A tyrosine on an exposed strand of the target offers a binder both a backbone to pair with and an aromatic ring to lean on. The target is a YgiT-type zinc finger protein from Bacillaceae, and the binder is an 83-residue minibinder. All structures and binding outcomes here are computed, and none has been tested at the bench.

Target sequence: MRAVKEMSHTMLEIPCRCGENADKRVGDVEHVVGSKKVTVKNVPHYYCDTCGTASYSSDVQVSDLLKRAYAENLNEISYIS

Starting binder: QESIEEIIKEIFEYLKEKFEEILGEDDFIIESYEPFEDKNGNIWIIFNVRSKDGNRYEFMVLYIPDDDEPEFEAFFIRFYIKQ

Computed backbone of the complex, before any changes:
Amino acid sequence: MRAVKEMSHTMLEIPCRCGENADKRVGDVEHVVGSKKVTVKNVPHYYCDTCGTASYSSDVQVSDLLKRAYAENLNEISYIS
Amino acid sequence: QESIEEIIKEIFEYLKEKFEEILGEDDFIIESYEPFEDKNGNIWIIFNVRSKDGNRYEFMVLYIPDDDEPEFEAFFIRFYIKQ
Repeated sequence: MRAVKEMSHTMLEIPCRCGENADKRVGDVEHVVGSKKVTVKNVPHYYCDTCGTASYSSDVQVSDLLKRAYAENLNEISYIS
Repeated sequence: QESIEEIIKEIFEYLKEKFEEILGEDDFIIESYEPFEDKNGNIWIIFNVRSKDGNRYEFMVLYIPDDDEPEFEAFFIRFYIKQ
């Protein structure tokens, strides 16, 4: 298996599926997980102003936060870098 | 020149390592993928992935070809908890 290489620089924006661009920001993002709403607070993300979709670099690991918040019945959880 | 299928094979091996790192899980299935080209001409692939516990994940991966050492970057989009 070849060695995996990640990009060495941070992108300021990435494409959104809707065809527009998502810009990097830090802030609160609301997710719907099952029947619950979970807000991830103060999290780095890319946000598309056109469709409202949030995306995350792989190192942010927001899925872990969402799974924990869901399991613990939390309405919000803070990102801690 | 690599075919689309060969590119997907390389991205899958990268994704396997990233998914284990990100998900804490070592068993998953790629259910579908959709390539697209961004406004700058870069190739991205959206993967829909299901873990063994039934949860689903959407990732978007940038592929930068190189003869010796291709580059990948993955972005998490969405989490769907098992119904």

That tyrosine is Tyr56. In the starting design, the binder's fourth strand runs beside it, bringing Phe75 and Phe76 against it. Other binder strands cover the target's Ile14, Pro15 and Arg17, while the first helix reaches the target's Arg2 and Glu6. In each round, a script changes the best design so far, the incumbent, and the result is compared with it.

## Round 1: I46A

In the I46A variant, predicted recognition of the target is about equal to the incumbent's. Ile46, on the binder's second strand, rests against the target's Arg17, and alanine still reaches it. Binder residues Glu34, Phe36 and Met60 also take up contact with that arginine, which may offset the smaller side chain. Ile46 stays.

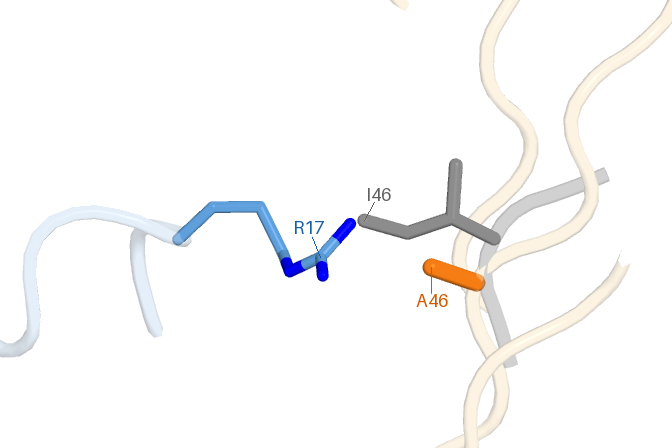
I46A beside the target's Arg17, with the old side chain in gray, the new one in orange and target residues in blue. Here and below, any dashes link polar atoms that lie close in one sampled model; the description keeps to bonds found in a majority of the models.

## Round 2: D53S

Carrying D53S, the binder is expected to attach about as firmly as before. Neither aspartate nor serine at this loop position makes lasting contact with the target. Elsewhere, the binder's Glu25 gains a salt bridge and its Glu71 loses one. The change is not kept.

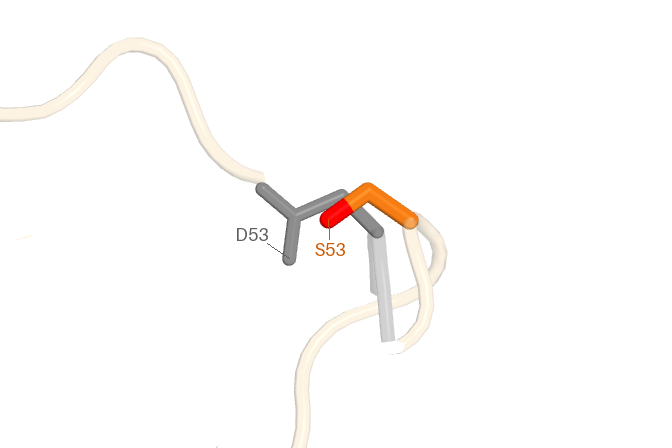
D53S, with no target residue near enough to be drawn.

## Round 3: E13K

Predicted affinity for the E13K variant stays about the same. The change reverses a charge on the first helix, where neither side chain steadily engages the target. Nearby salt bridges to the target's Arg2 and Glu6 disappear at no clear cost, suggesting that they contribute little. The incumbent stands.

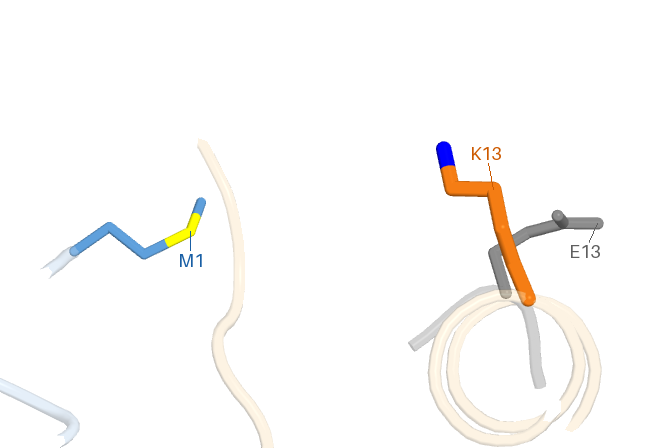
E13K near the target's Met1.

## Round 4: W44Q and I77W

With W44Q and I77W together, modelled recognition roughly matches the incumbent's. On the second strand, Trp44 lies against the target's Met11, Ile14 and Pro15, and glutamine trades that packing for a hydrogen bond to the Pro15 backbone. On the fourth strand, Ile77 only grazes the target, whereas tryptophan settles onto its Thr53 and Ser55. A loss and a gain may cancel, or both may be small. Neither change is kept.

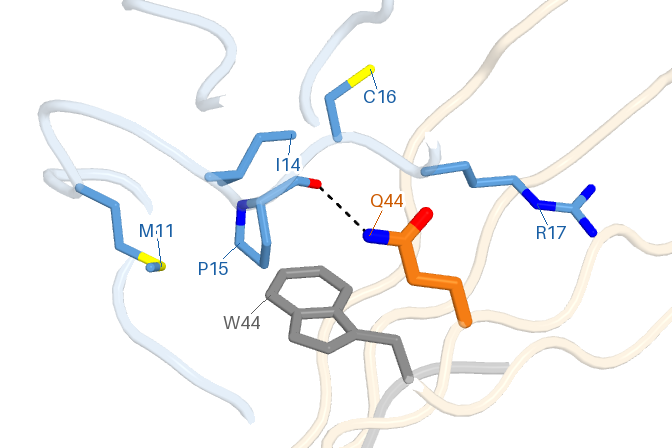
W44Q with the target's Met11, Ile14, Pro15, Cys16 and Arg17.

## Round 5: E13R

The E13R binder is predicted to hold the target with much the same firmness. Like lysine before it, arginine finds no steady partner from this helix position, and the salt bridges to the target's Arg2 and Glu6 again drop away. Position 13 seems indifferent to the sign of its charge, and glutamate stays.

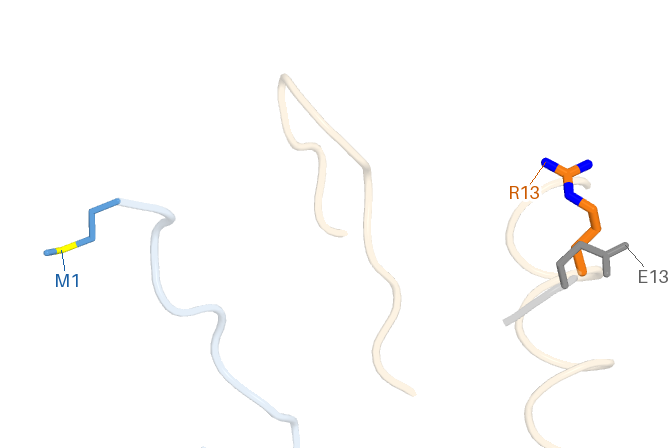
E13R near the target's Met1.

## Round 6: I77Y

Computed affinity for the I77Y variant is essentially unchanged, although the binder shifts on the target. Where isoleucine skims the surface, tyrosine pairs its backbone with the target's Tyr56, lies along Tyr56 to Ser58, and hydrogen bonds to the backbone of Val60 and Val62. Meanwhile, the binder's Leu62 leaves the target's Met7 and Met11. One fit appears to replace an equivalent one, and the incumbent remains.

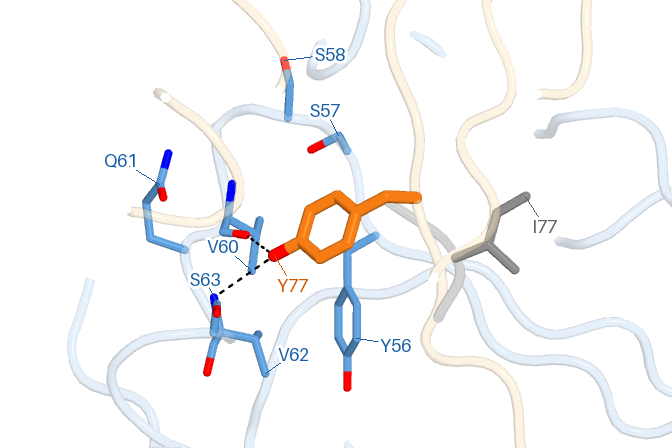
I77Y with the target's Tyr56 to Ser58 and Val60 to Ser63.

## Round 7: E25D

In the E25D variant, predicted recognition is level with the incumbent's. This loop residue keeps its negative charge and gets one carbon shorter. Neither version has a stable contact with the target, and the change is set aside.

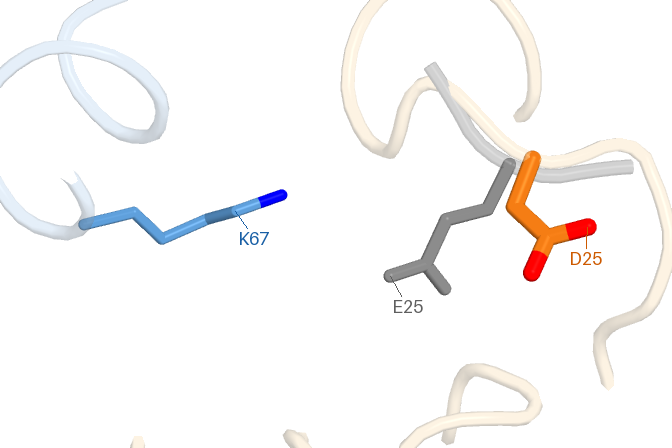
E25D near the target's Lys67.

## Round 8: E10K

Carrying E10K, the binder is expected to attach with about equal firmness. Glu10, on the first helix, forms a salt bridge with the target's Arg2, which a positively charged lysine cannot do. Ion pairs open to water often add little net binding energy, and that may be the case here. Glu10 is retained.

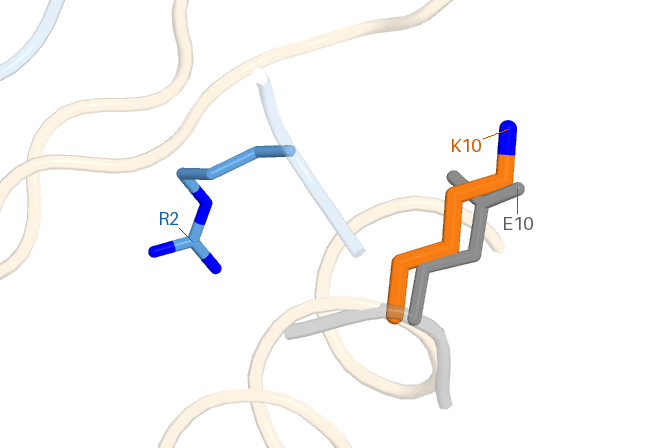
E10K near the target's Arg2.

## Round 9: E17D and F75T

Predicted affinity for the variant with E17D and F75T goes down. Position 17, on the first helix, has no steady target contact either way. Phe75, on the fourth strand, nestles among the target's Met11, Ile14, Tyr46, Tyr56 and Ser57, a largely hydrophobic patch that the small, polar threonine hardly reaches. Losing the ring is the likelier cause, though the changes are not tested separately. Both are discarded.

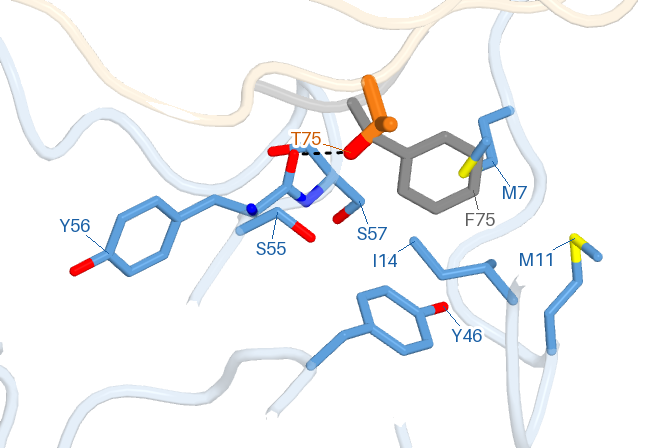
F75T with target residues including Met11, Ile14, Tyr46, Tyr56 and Ser57.

## Round 10: L23V and M60K

With L23V and M60K, predicted recognition improves over the incumbent. Position 23, on the first helix, only brushes the target as leucine or valine. On the third strand, Lys60 keeps methionine's contact with the target's Ile14 and adds a hydrogen bond to the Pro15 backbone. Lysine plausibly suits this spot because its carbon chain can pack while its tip reaches a carbonyl. The binder's Glu34 also gains a salt bridge to the target's Arg17. Neither change can be credited alone, and both enter the new incumbent.

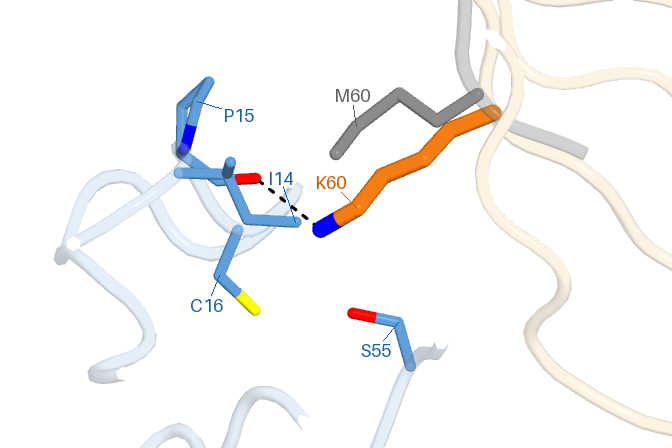
M60K with the target's Ile14, Pro15, Cys16 and Ser55.

## Round 11: E34M

Carrying E34M, the binder is predicted to grip about as firmly as the new incumbent. On the first strand, Glu34's salt bridge with the target's Arg17 gives way to methionine packing against the same residue. Arginine has both a charged tip and a nonpolar stem, so either partner may serve. Glu34 stays.

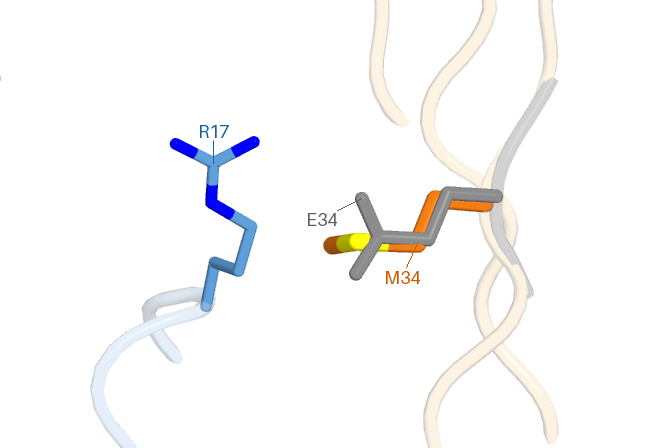
E34M beside the target's Arg17.

## Round 12: F76Y

Modelled affinity for the F76Y variant falls. Phe76, on the fourth strand, pairs its backbone with the target's Tyr56 and presses its ring against Tyr56, Val62 and Ser63. Tyrosine preserves the backbone bond but loses the packing. The only chemical difference is a hydroxyl, so the site may lack the room or the polar partner for it. Phe76 remains.

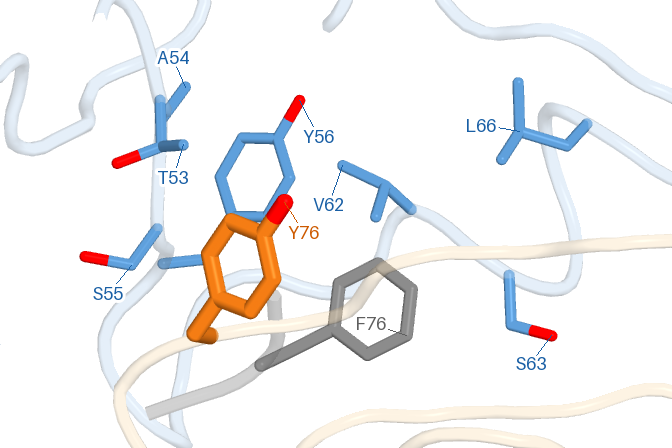
F76Y with target residues including Tyr56, Val62, Ser63 and Leu66.

## Round 13: I77L

In the I77L variant, computed recognition is on a par with the incumbent's. Isoleucine makes only glancing contacts, while leucine rests on the target's Ser55. Moving the branch of this hydrophobic side chain seems to matter little, and the change is not carried forward.

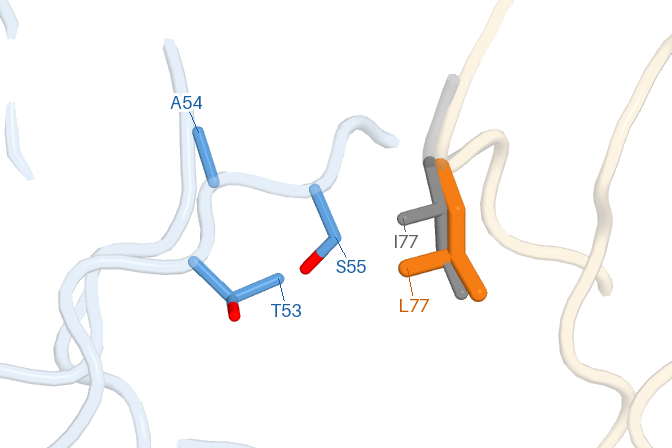
I77L with the target's Thr53, Ala54 and Ser55.

## Round 14: D66N

The D66N binder is expected to attach about as firmly as the incumbent. Asp66 sits in a loop at the fringe of the target's Arg2, and neutral asparagine has no lasting contact at all. The charge apparently does little from there. Asp66 stays.

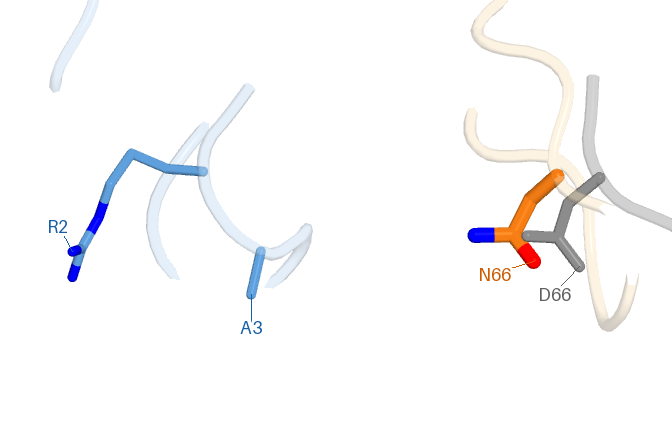
D66N near the target's Arg2 and Ala3.

## Round 15: R78P

Predicted affinity for the R78P variant goes up. Arg78, on the fourth strand, has no steady partner, but proline tucks against the target's His31, Tyr56, Val62 and Leu66. The binder's Phe76 also extends its packing to the target's Ser57 and Ser58. Proline often disrupts strands because it lacks a backbone amide hydrogen, yet here its compact, nonpolar ring seems to fit a hydrophobic surface that the long, charged arginine leaves unused. This variant becomes the incumbent.

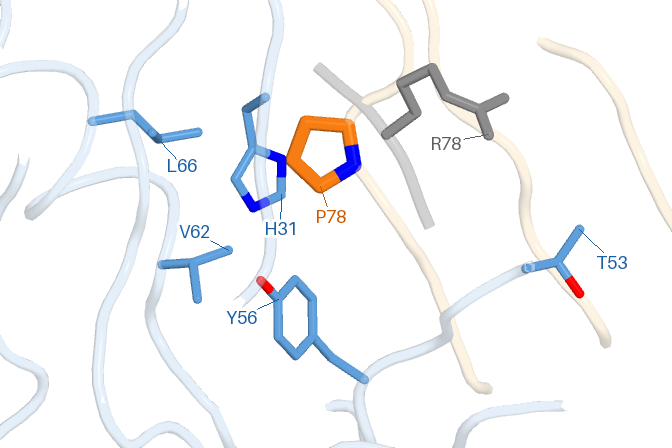
R78P with the target's His31, Thr53, Tyr56, Val62 and Leu66.

## Round 16: K60I and L62I

With K60I and L62I, predicted recognition is far poorer than in the incumbent. Both positions lie on the third strand, where Lys60 now only skims the target around Ile14 and Pro15, and Leu62 leans on the target's Met11. The variant cannot be placed reliably on the target, so there are no new contacts to explain the drop or assign blame. Isoleucines branch close to the backbone and might crowd this sheet, but that is conjecture. Neither change is kept.

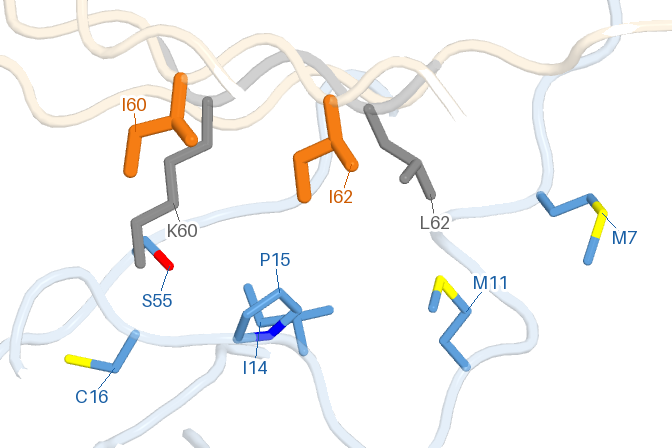
K60I and L62I with target residues including Met7, Met11, Ile14 and Pro15.

## Round 17: N55W

Carrying N55W, the binder is predicted to attach more firmly. Asn55, on the third strand, makes no sustained contact, whereas tryptophan spreads across the target's Val33, Leu66, Lys67 and Tyr70. Its broad ring probably helps by covering nonpolar surface, including the lysine's carbon chain, that asparagine is too short and polar to use. The gain comes even though the binder's Tyr80 and Ile81 lose contacts with the target's Val32. Trp55 joins the incumbent.

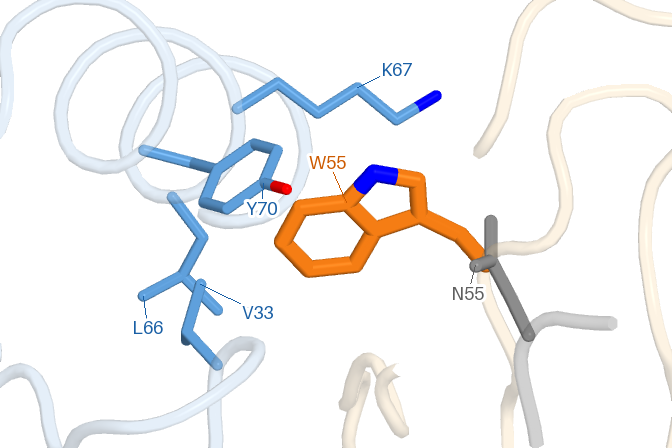
N55W with the target's Val33, Leu66, Lys67 and Tyr70.

## Round 18: F76M

Computed affinity for the F76M variant drops. Methionine keeps the backbone bond to the target's Tyr56 but gives up phenylalanine's packing against Tyr56, Ser57, Ser58 and Val62. Tyrosine shows the same pattern in round 12, which suggests that being hydrophobic or aromatic is not enough here, and that the shape of the plain phenyl ring matters. The incumbent keeps Phe76.

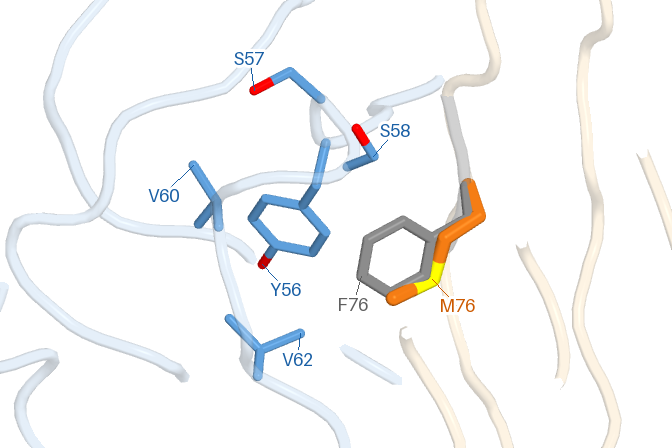
F76M with the target's Tyr56, Ser57, Ser58, Val60 and Val62.

## Round 19: F76M and I77T

In the variant with F76M and I77T, modelled recognition is far poorer than in the incumbent. Met76 again retains only its backbone bond. Ile77, which by now sits against the target's His31 and Ala54, becomes a threonine that hydrogen bonds to Ser55 and the Ala54 backbone. Since F76M alone costs less, I77T appears to deepen the loss, at least in this pairing. The larger, less polar residues tried earlier at position 77 are tolerated, so hydrogen bonds may be a poor substitute for packing here. Both changes are dropped.

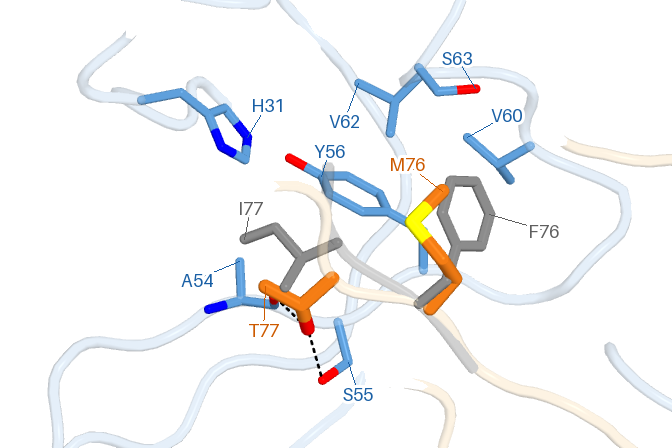
F76M and I77T with target residues including His31, Ala54, Ser55, Tyr56 and Val62.

## What this target wants

The best design overall carries L23V, N55W, M60K and R78P. Its predicted binding is far better than the starting design's, and its interface is modelled with confidence.

Final binder: QESIEEIIKEIFEYLKEKFEEIVGEDDFIIESYEPFEDKNGNIWIIFNVRSKDGWRYEFKVLYIPDDDEPEFEAFFIPFYIKQ

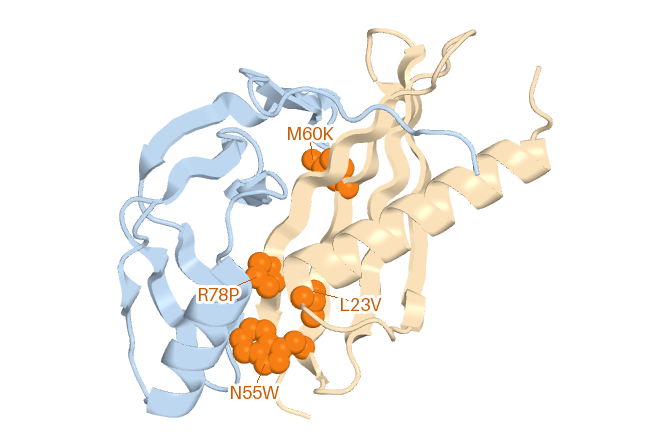
The whole final complex, with the target in pale blue, the binder in pale orange and side chains that differ from the start as orange spheres.

The predictions favor a binder whose fourth strand pairs with the target's backbone and sets well-fitted nonpolar side chains around the target's Tyr56. On the binder, that means a large ring like phenylalanine at 75, phenylalanine in particular at 76, a sizable hydrophobic residue at 77 and a compact proline at 78. They also favor a broad aromatic at binder position 55, covering the target's Val33, Leu66, Lys67 and Tyr70. Near the target's Ile14 and Pro15, the favored design has Lys60 with Leu62, although the benefit of Lys60 is seen only together with Val23.

The changes to avoid, by these predictions, are tyrosine or methionine at 76, isoleucines at 60 and 62 together, and probably a small polar residue such as threonine at 75 or 77. Adjusting charges on the binder's first helix and loops makes little computed difference. The clearest predicted gains come from giving an idle strand position a side chain that fits a neighboring hydrophobic patch on the target.